Engineer: Which surface does the binder cover on our target, an IS110 family transposase from Paenibacillus?

Target: MEPVVGVDVAKGSSVIQAFQKRNEPVGKAIVIEHVASGFEQFTEVLGALQAETGVAPVVVLEATGHYHRALVSCLNRSGYTYYIVNPLPSNRAKGTQFTQS

Starting antibody Fv: VH: DVQLQESGPSLVKPSQTLSLTCSVTGDSITSKKLSWIRKFPGNRLEYMGFVNINGETHYNPSLKSRISITRDTSKNQYYLDLNSVTTEDTATYYCANGAGEYWGQGTLVTVSA VL: DIVLTQSPATLSVTPGNSVSLSCRASQSVRKLLHWYQQKSHESPRLLIKYASKSVSGIPSRFSGSGSGTDFTLSINSVETEDFGMYFCQQLFSEPRTFGGGTKLEIK

Co-folded model of the target and the binder:
Amino acid sequence: MEPVVGVDVAKGSSVIQAFQKRNEPVGKAIVIEHVASGFEQFTEVLGALQAETGVAPVVVLEATGHYHRALVSCLNRSGYTYYIVNPLPSNRAKGTQFTQS
Amino acid sequence: DVQLQESGPSLVKPSQTLSLTCSVTGDSITSKKLSWIRKFPGNRLEYMGFVNINGETHYNPSLKSRISITRDTSKNQYYLDLNSVTTEDTATYYCANGAGEYWGQGTLVTVSA
Amino acid sequence: DIVLTQSPATLSVTPGNSVSLSCRASQSVRKLLHWYQQKSHESPRLLIKYASKSVSGIPSRFSGSGSGTDFTLSINSVETEDFGMYFCQQLFSEPRTFGGGTKLEIK
């Protein structure tokens, strides 16, 4: 059982939401810009979740095209496990549920 | 609210194993990690190690060969064993939950012949 | 191990005045730094989490700032209940480490 951070990737920015476990969000969703300070904020969210649980989080990126590349570079440098998935139609209306098959 | 309480002997002889229990009330012990921290005379704090939400342990390398942290989820209890103690292990021992939001009262353990 | 150096070791202050306590890390811990208060015969009490975030039940006169290697705990208008030890803790790297503490005492 790993904590999860869901990321809705857009052009220039992303919305991130932490989950302690499936369907249990932790805190409010955060918007980060795809710049150095935004990536620092992203890794701080990951670090905080890890500090509370003692388990390295897994990151799930919902993206189309190539807007996620900078985030992946950040994740590779930080050493976190990640998966890239295509967004579902109207994925924002369904919330940040990443555990459906 | 979450409450933590350390218990165990207050006096341990050199070369013996120091064994402490942390009892948790007010939440399931599987929701946050549990850490052991000690405070030496002279106000120096040392982070000893933790057991994470999956029951996996991580120890301070300075204690790695001597320390064991375990848990019993049915009793909501965590355990610290520190082997082969010396007088340098005399300290107040604390358990702490999560990233440090809740701490037990602490228990002073003296290692003396 | 990441070394946290707290200064000053002792700080004497008249109640009503404001103070700042310093914590310096030997390498960047980003914002993964907590501040604790510990009074005599009590357990540590979390004051500030993640460098600058407030903690429920902590008076607003406590605030934190900093990132990377330099961190500050500020206490605006010190009250007599504030005297005691203050520790910083980094949560960035294992093993987690604490600073040596600052003793806040009445002048």

Analyst: It covers a helix running through the target's Thr43 to Thr53, the following loop at Gly54 and Val55, a strand at Gln20, and the N-terminus. H: and L: mark the binder's heavy and light chains, each numbered sequentially, and unprefixed residues belong to the target. All structures here are computed, and every outcome comes from comparing modelled interfaces rather than from measurement.

Engineer: If we swap L:Arg30 to Tyr, does the binder hold on any differently?

Analyst: Yes, its predicted hold is far weaker. In CDR-L1, the arginine hydrogen-bonds to Thr43. The tyrosine candidate has no reliable pose, so its contacts cannot explain the drop.

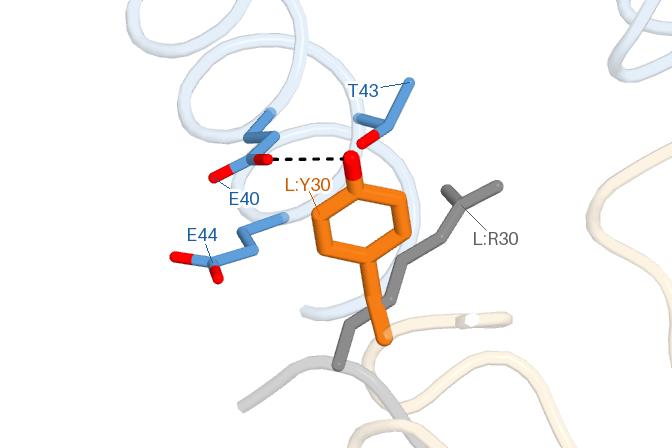
L:Arg30 to Tyr near the target's Glu40, Thr43 and Glu44, with the old side chain gray, the new one orange and target residues blue. Only one of the repeated predictions is pictured each time, with dashes for its possible hydrogen bonds; the text counts only contacts that most of the models share.

Engineer: Does H:Ser31 to Asn weaken binding?

Analyst: Yes, predicted binding falls sharply. This CDR-H1 serine bonds to Gln20 through its backbone, which asparagine could also do. The candidate's placement is uncertain, leaving the cause open.

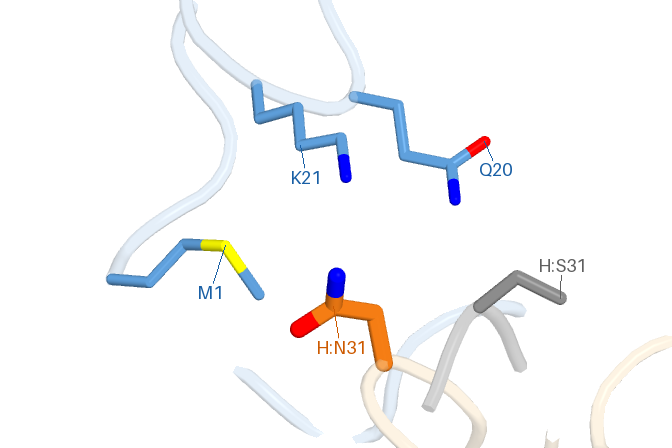
H:Ser31 to Asn, laid onto the earlier pose, beside Met1, Gln20 and Lys21.

Engineer: Should H:Asn54 to Ile be avoided?

Analyst: Yes, modelled binding drops steeply. The asparagine, in CDR-H2, hydrogen-bonds to the backbone of Met1. Isoleucine's side chain cannot, so losing polarity may matter, though no dependable pose confirms it.

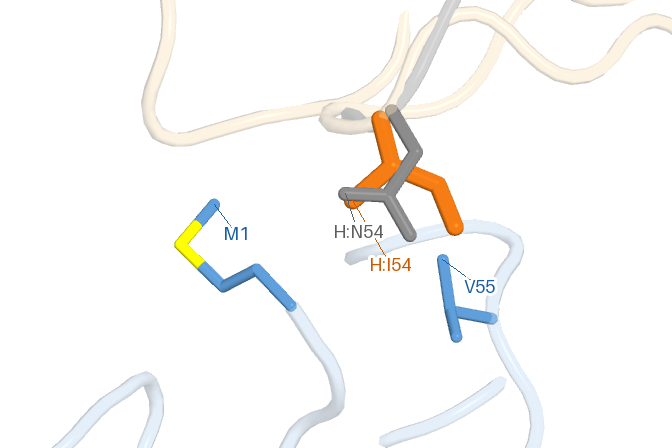
H:Asn54 to Ile, overlaid on the earlier pose, with Met1 and Val55.

Engineer: What does H:Ala99 to Val do to affinity?

Analyst: It lowers predicted affinity greatly. This CDR-H3 alanine rests against Ala51 and Glu52. Branched valine might fit poorly there, but the modelled complex is too uncertain to tell.

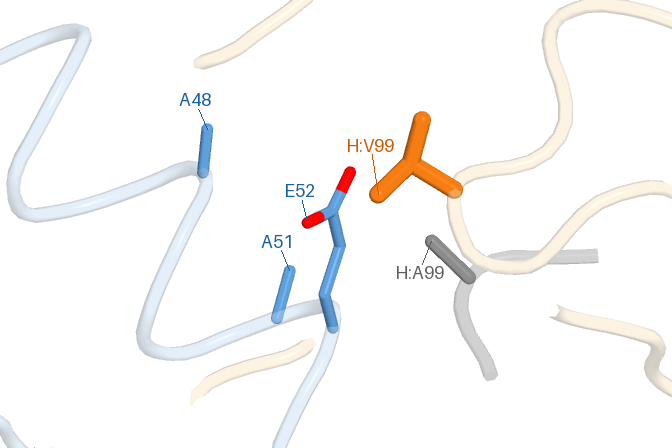
H:Ala99 to Val near Ala48, Ala51 and Glu52.

Engineer: What is the expected outcome of H:Asn52 to Gln?

Analyst: Probably much diminished binding. The CDR-H2 asparagine hydrogen-bonds to the Gly54 backbone and lies against Gly54 and Val55. Glutamine's extra carbon may carry the amide past its partner, though no trustworthy pose emerges.

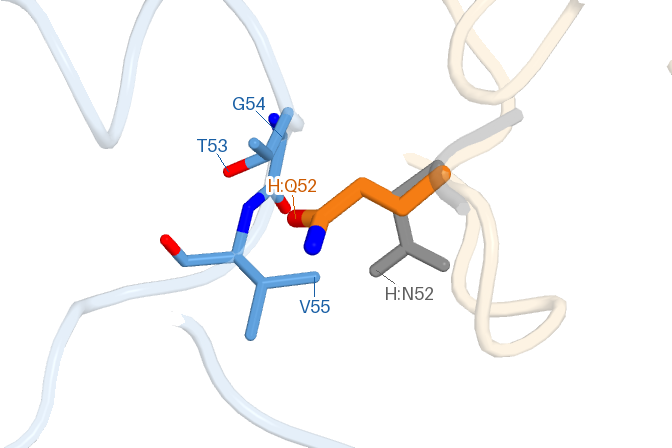
H:Asn52 to Gln, superimposed on the earlier pose, with Thr53, Gly54 and Val55.

Engineer: If we swap L:Lys31 to Asn, does the grip change?

Analyst: Yes, the predicted grip is far poorer. The lysine lies along Glu44, and asparagine lacks its reach and positive charge. That is only a possible cause, since this candidate cannot be placed reliably either. The starting design remains the current lead.

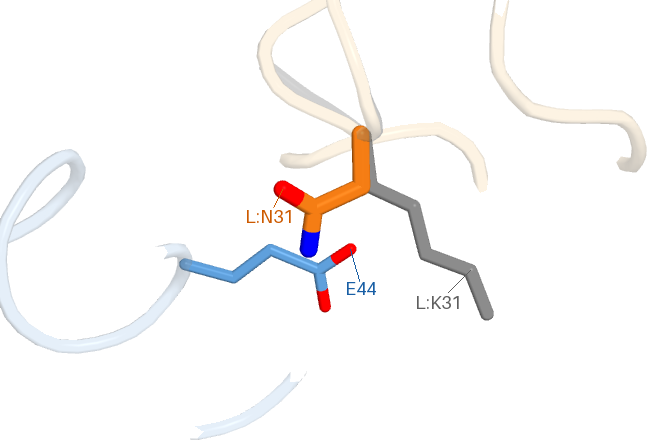
L:Lys31 to Asn, set onto the earlier pose, next to Glu44.

Engineer: Does combining H:Asn54 to Arg, H:Ala99 to Pro and L:Arg96 to His weaken binding?

Analyst: No, it strengthens predicted binding. H:Arg54 trades the Met1 bond for a salt bridge with Glu2 and contact with Val55. H:Pro99 touches Ala51 and Glu52, as alanine does. L:His96 gives up the arginine's hydrogen bond and packing at Ala51, while H:Glu101 no longer sits near the like-charged Glu52. Better charge matching may help, but no single replacement can be credited. All three carry forward into the current lead.

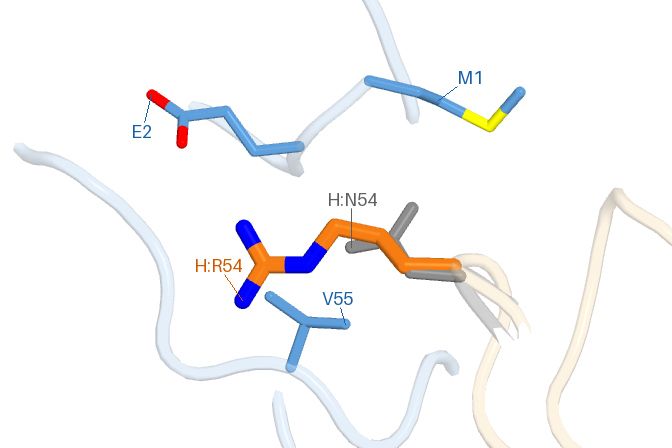
H:Asn54 to Arg with Met1, Glu2 and Val55.

Engineer: Should H:Lys33 to Ala be avoided?

Analyst: Yes, predicted binding drops. This CDR-H1 lysine hydrogen-bonds to the Ala51 backbone and lies across Ala51, Thr53 and Gly54. Alanine keeps only the Thr53 contact and a backbone-to-backbone bond with Glu52. Lysine's amine probably suits the carbonyls exposed at a helix end.

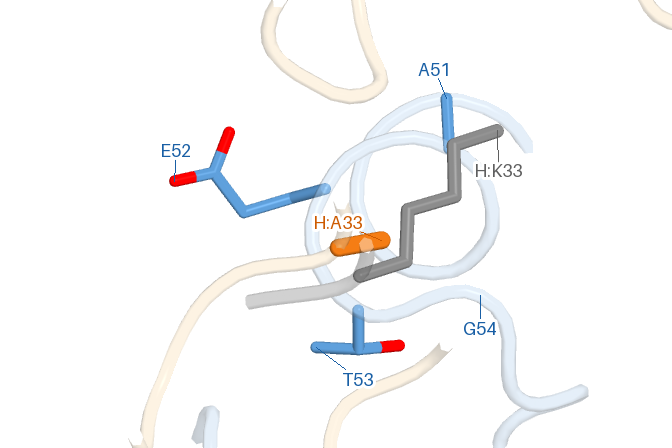
H:Lys33 to Ala opposite Ala51, Glu52, Thr53 and Gly54.

Engineer: What do H:Ser31 to Asn, H:Lys33 to Ala and L:Leu91 to Val together do to affinity?

Analyst: They lower it in the prediction. H:Asn31 keeps the Gln20 bond, and both it and H:Thr30 gain hydrogen bonds to Lys21. L:Val91 still meets Ala51. H:Ala33 sheds the same contacts as before, which may account for the decline. The current lead stays.

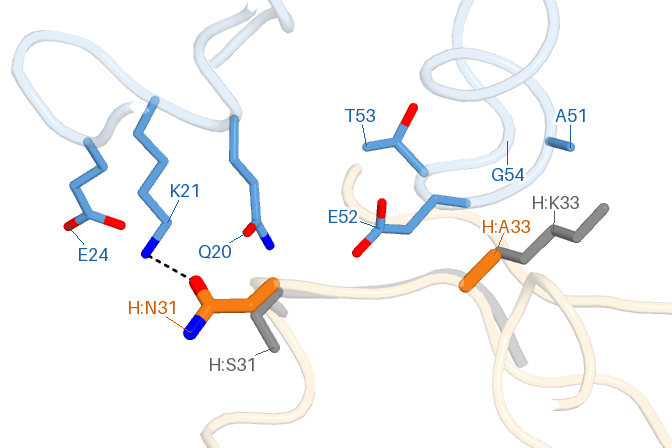
H:Lys33 to Ala and H:Ser31 to Asn among Gln20, Lys21, Glu24 and Ala51 through Gly54.

Engineer: What is the expected outcome of L:Arg30 to Tyr on the current lead?

Analyst: Probably improved binding. Here the arginine only grazes Thr43 and Ser78, whereas tyrosine's broad ring lies against Glu40, Thr43 and Glu44. L:Lys31 also gains a backbone hydrogen bond to Glu44. The same replacement fares badly in the starting design, so its value seems to depend on the rest of the interface. It joins the current lead.

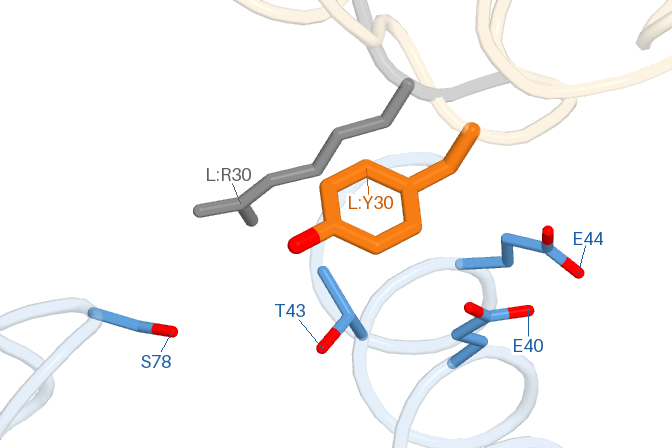
L:Arg30 to Tyr with Glu40, Thr43, Glu44 and Ser78.

Engineer: If we swap H:Ser31 to Asn, H:Lys33 to Ala and H:Glu101 to Tyr, is the hold any different?

Analyst: Not really; it is predicted to be about the same. H:Asn31 adds its Lys21 bond, and H:Ala33 again loses Ala51 and Gly54. Unlike the glutamate, H:Tyr101 touches and hydrogen-bonds to Glu52, and L:Tyr50 bonds there too. However, H:Lys32 loses its salt bridge and packing with Glu52, and H:Pro99 leaves Ala51. Gains may offset losses, and nothing carries forward.

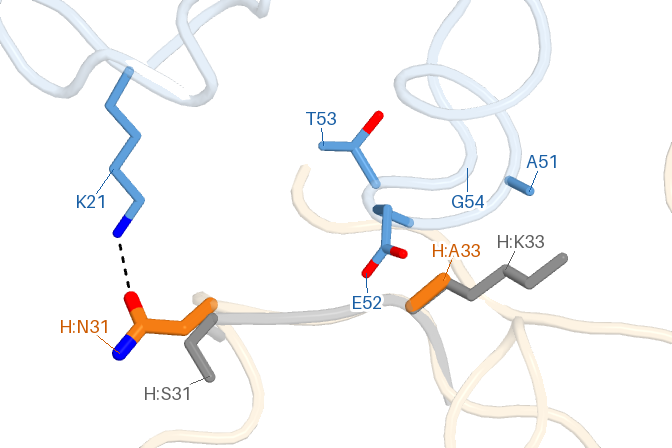
H:Lys33 to Ala and H:Ser31 to Asn near Lys21 and Ala51 through Gly54.

Engineer: Does H:Ser31 to Asn alone weaken the current lead's binding?

Analyst: No, predicted binding looks unaffected, unlike in the starting design. The backbone bond to Gln20 persists, and the added bond to Lys21 brings no evident benefit. Serine stays.

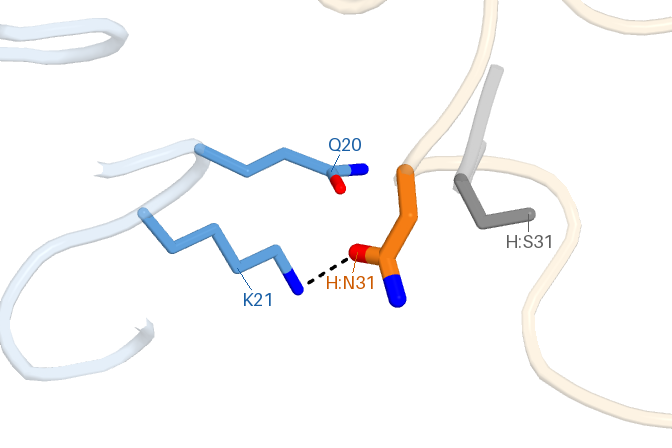
H:Ser31 to Asn beside Gln20 and Lys21.

Engineer: Should L:Leu91 to Val be avoided?

Analyst: Not necessarily; it is neutral in the prediction. Either side chain gives Ala51 a nonpolar partner from CDR-L3. Elsewhere, L:Tyr50 gains a hydrogen bond to Glu52 and H:Lys32 stops packing there. The current lead keeps leucine.

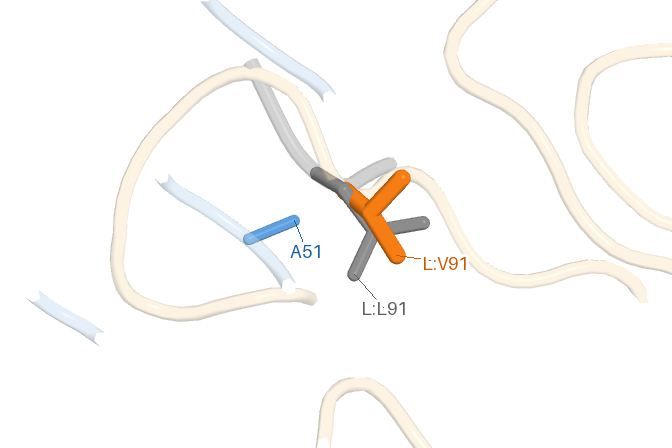
L:Leu91 to Val against Ala51.

Engineer: What do H:Thr30 to Ser, L:Leu32 to Tyr and L:Leu91 to Ile do to affinity?

Analyst: They lower predicted affinity drastically. H:Ser30 gains a bond to Lys21, but L:Tyr32 retains only Gly47 from leucine's contacts with Glu44, Gly47 and Ala48. L:Ile91 scarcely reaches Ala51, and L:Tyr30 loses Glu40, Thr43 and Glu44. The larger ring may push the light chain off the helix, though its effect is not isolated. None is kept.

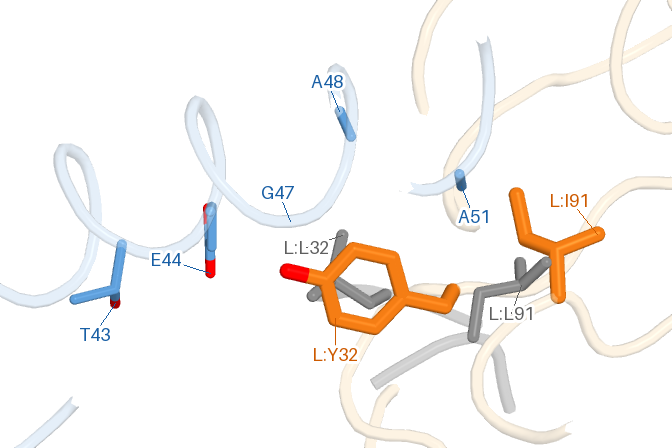
L:Leu32 to Tyr and L:Leu91 to Ile along Thr43, Glu44, Gly47, Ala48 and Ala51.

Engineer: What is the expected outcome of H:Lys33 to Ala, H:His58 to Tyr and L:Ser93 to Thr?

Analyst: Probably unchanged binding. H:Ala33 gives up Ala51 and Gly54, and H:Pro99 also loses Ala51. H:His58 merely brushes Gly54, its replacement makes no lasting contact, and neither residue at L:93 engages the target. The contacts do not explain why losing the lysine is tolerated here. The current lead stands.

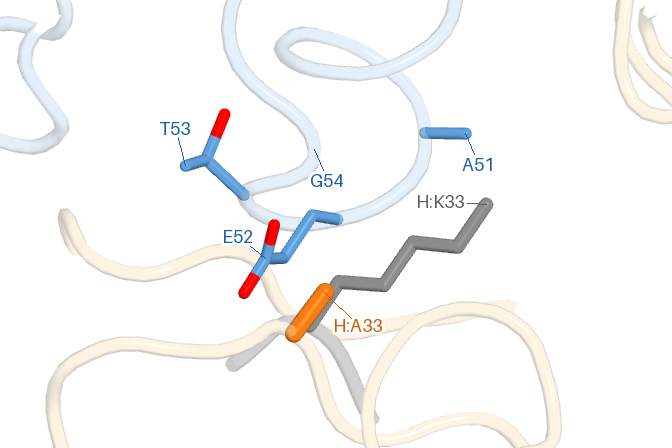
H:Lys33 to Ala facing Ala51, Glu52, Thr53 and Gly54.

Engineer: Which design comes out best overall?

Analyst: The one carrying H:Arg54, H:Pro99, L:His96 and L:Tyr30. It has a confidently modelled interface and far better predicted binding than the start.

Final design: VH: DVQLQESGPSLVKPSQTLSLTCSVTGDSITSKKLSWIRKFPGNRLEYMGFVNIRGETHYNPSLKSRISITRDTSKNQYYLDLNSVTTEDTATYYCANGPGEYWGQGTLVTVSA VL: DIVLTQSPATLSVTPGNSVSLSCRASQSVYKLLHWYQQKSHESPRLLIKYASKSVSGIPSRFSGSGSGTDFTLSINSVETEDFGMYFCQQLFSEPHTFGGGTKLEIK

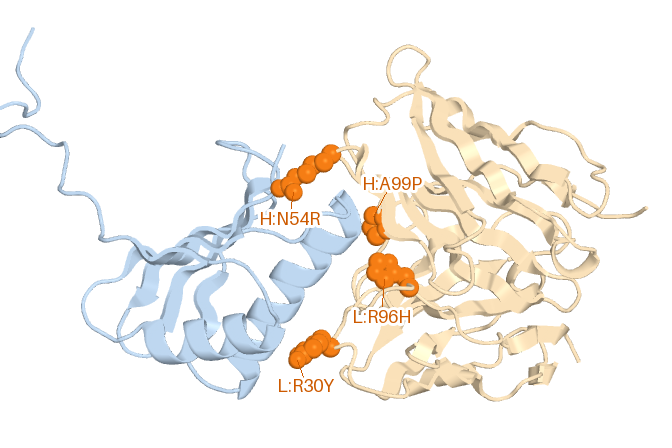
The whole final complex, with the target pale blue, the binder pale orange and side chains that differ from the start as orange spheres.

Engineer: So what does this target want from a binder?

Analyst: The predictions favor close packing along the helix: tyrosine at L:30 once the other retained replacements are present, lysine at L:31 beside Glu44, and leucine at L:32 over Gly47 and Ala48. L:Tyr50 covers Ala48, while Ala51 takes leucine or valine at L:91 and the compact H:Pro99.

Around the helix end, they favor H:Lys32 pairing with Glu52, and H:Lys33 and H:Asn52 bonding to the target's backbone, with H:Phe50 and H:Ile53 against Thr53 through Val55. Arginine suits H:54 as part of its trio, although the final model retains its Val55 contact without the Glu2 salt bridge. Extra bonds to Lys21 show no clear benefit.

The predictions argue against removing H:Lys33 alone and against pairing L:Tyr32 with L:Ile91. They also disfavor H:Gln52, H:Ile54, H:Val99 and L:Asn31, though that evidence comes only from the starting design, and a replacement can fare differently once the interface around it changes.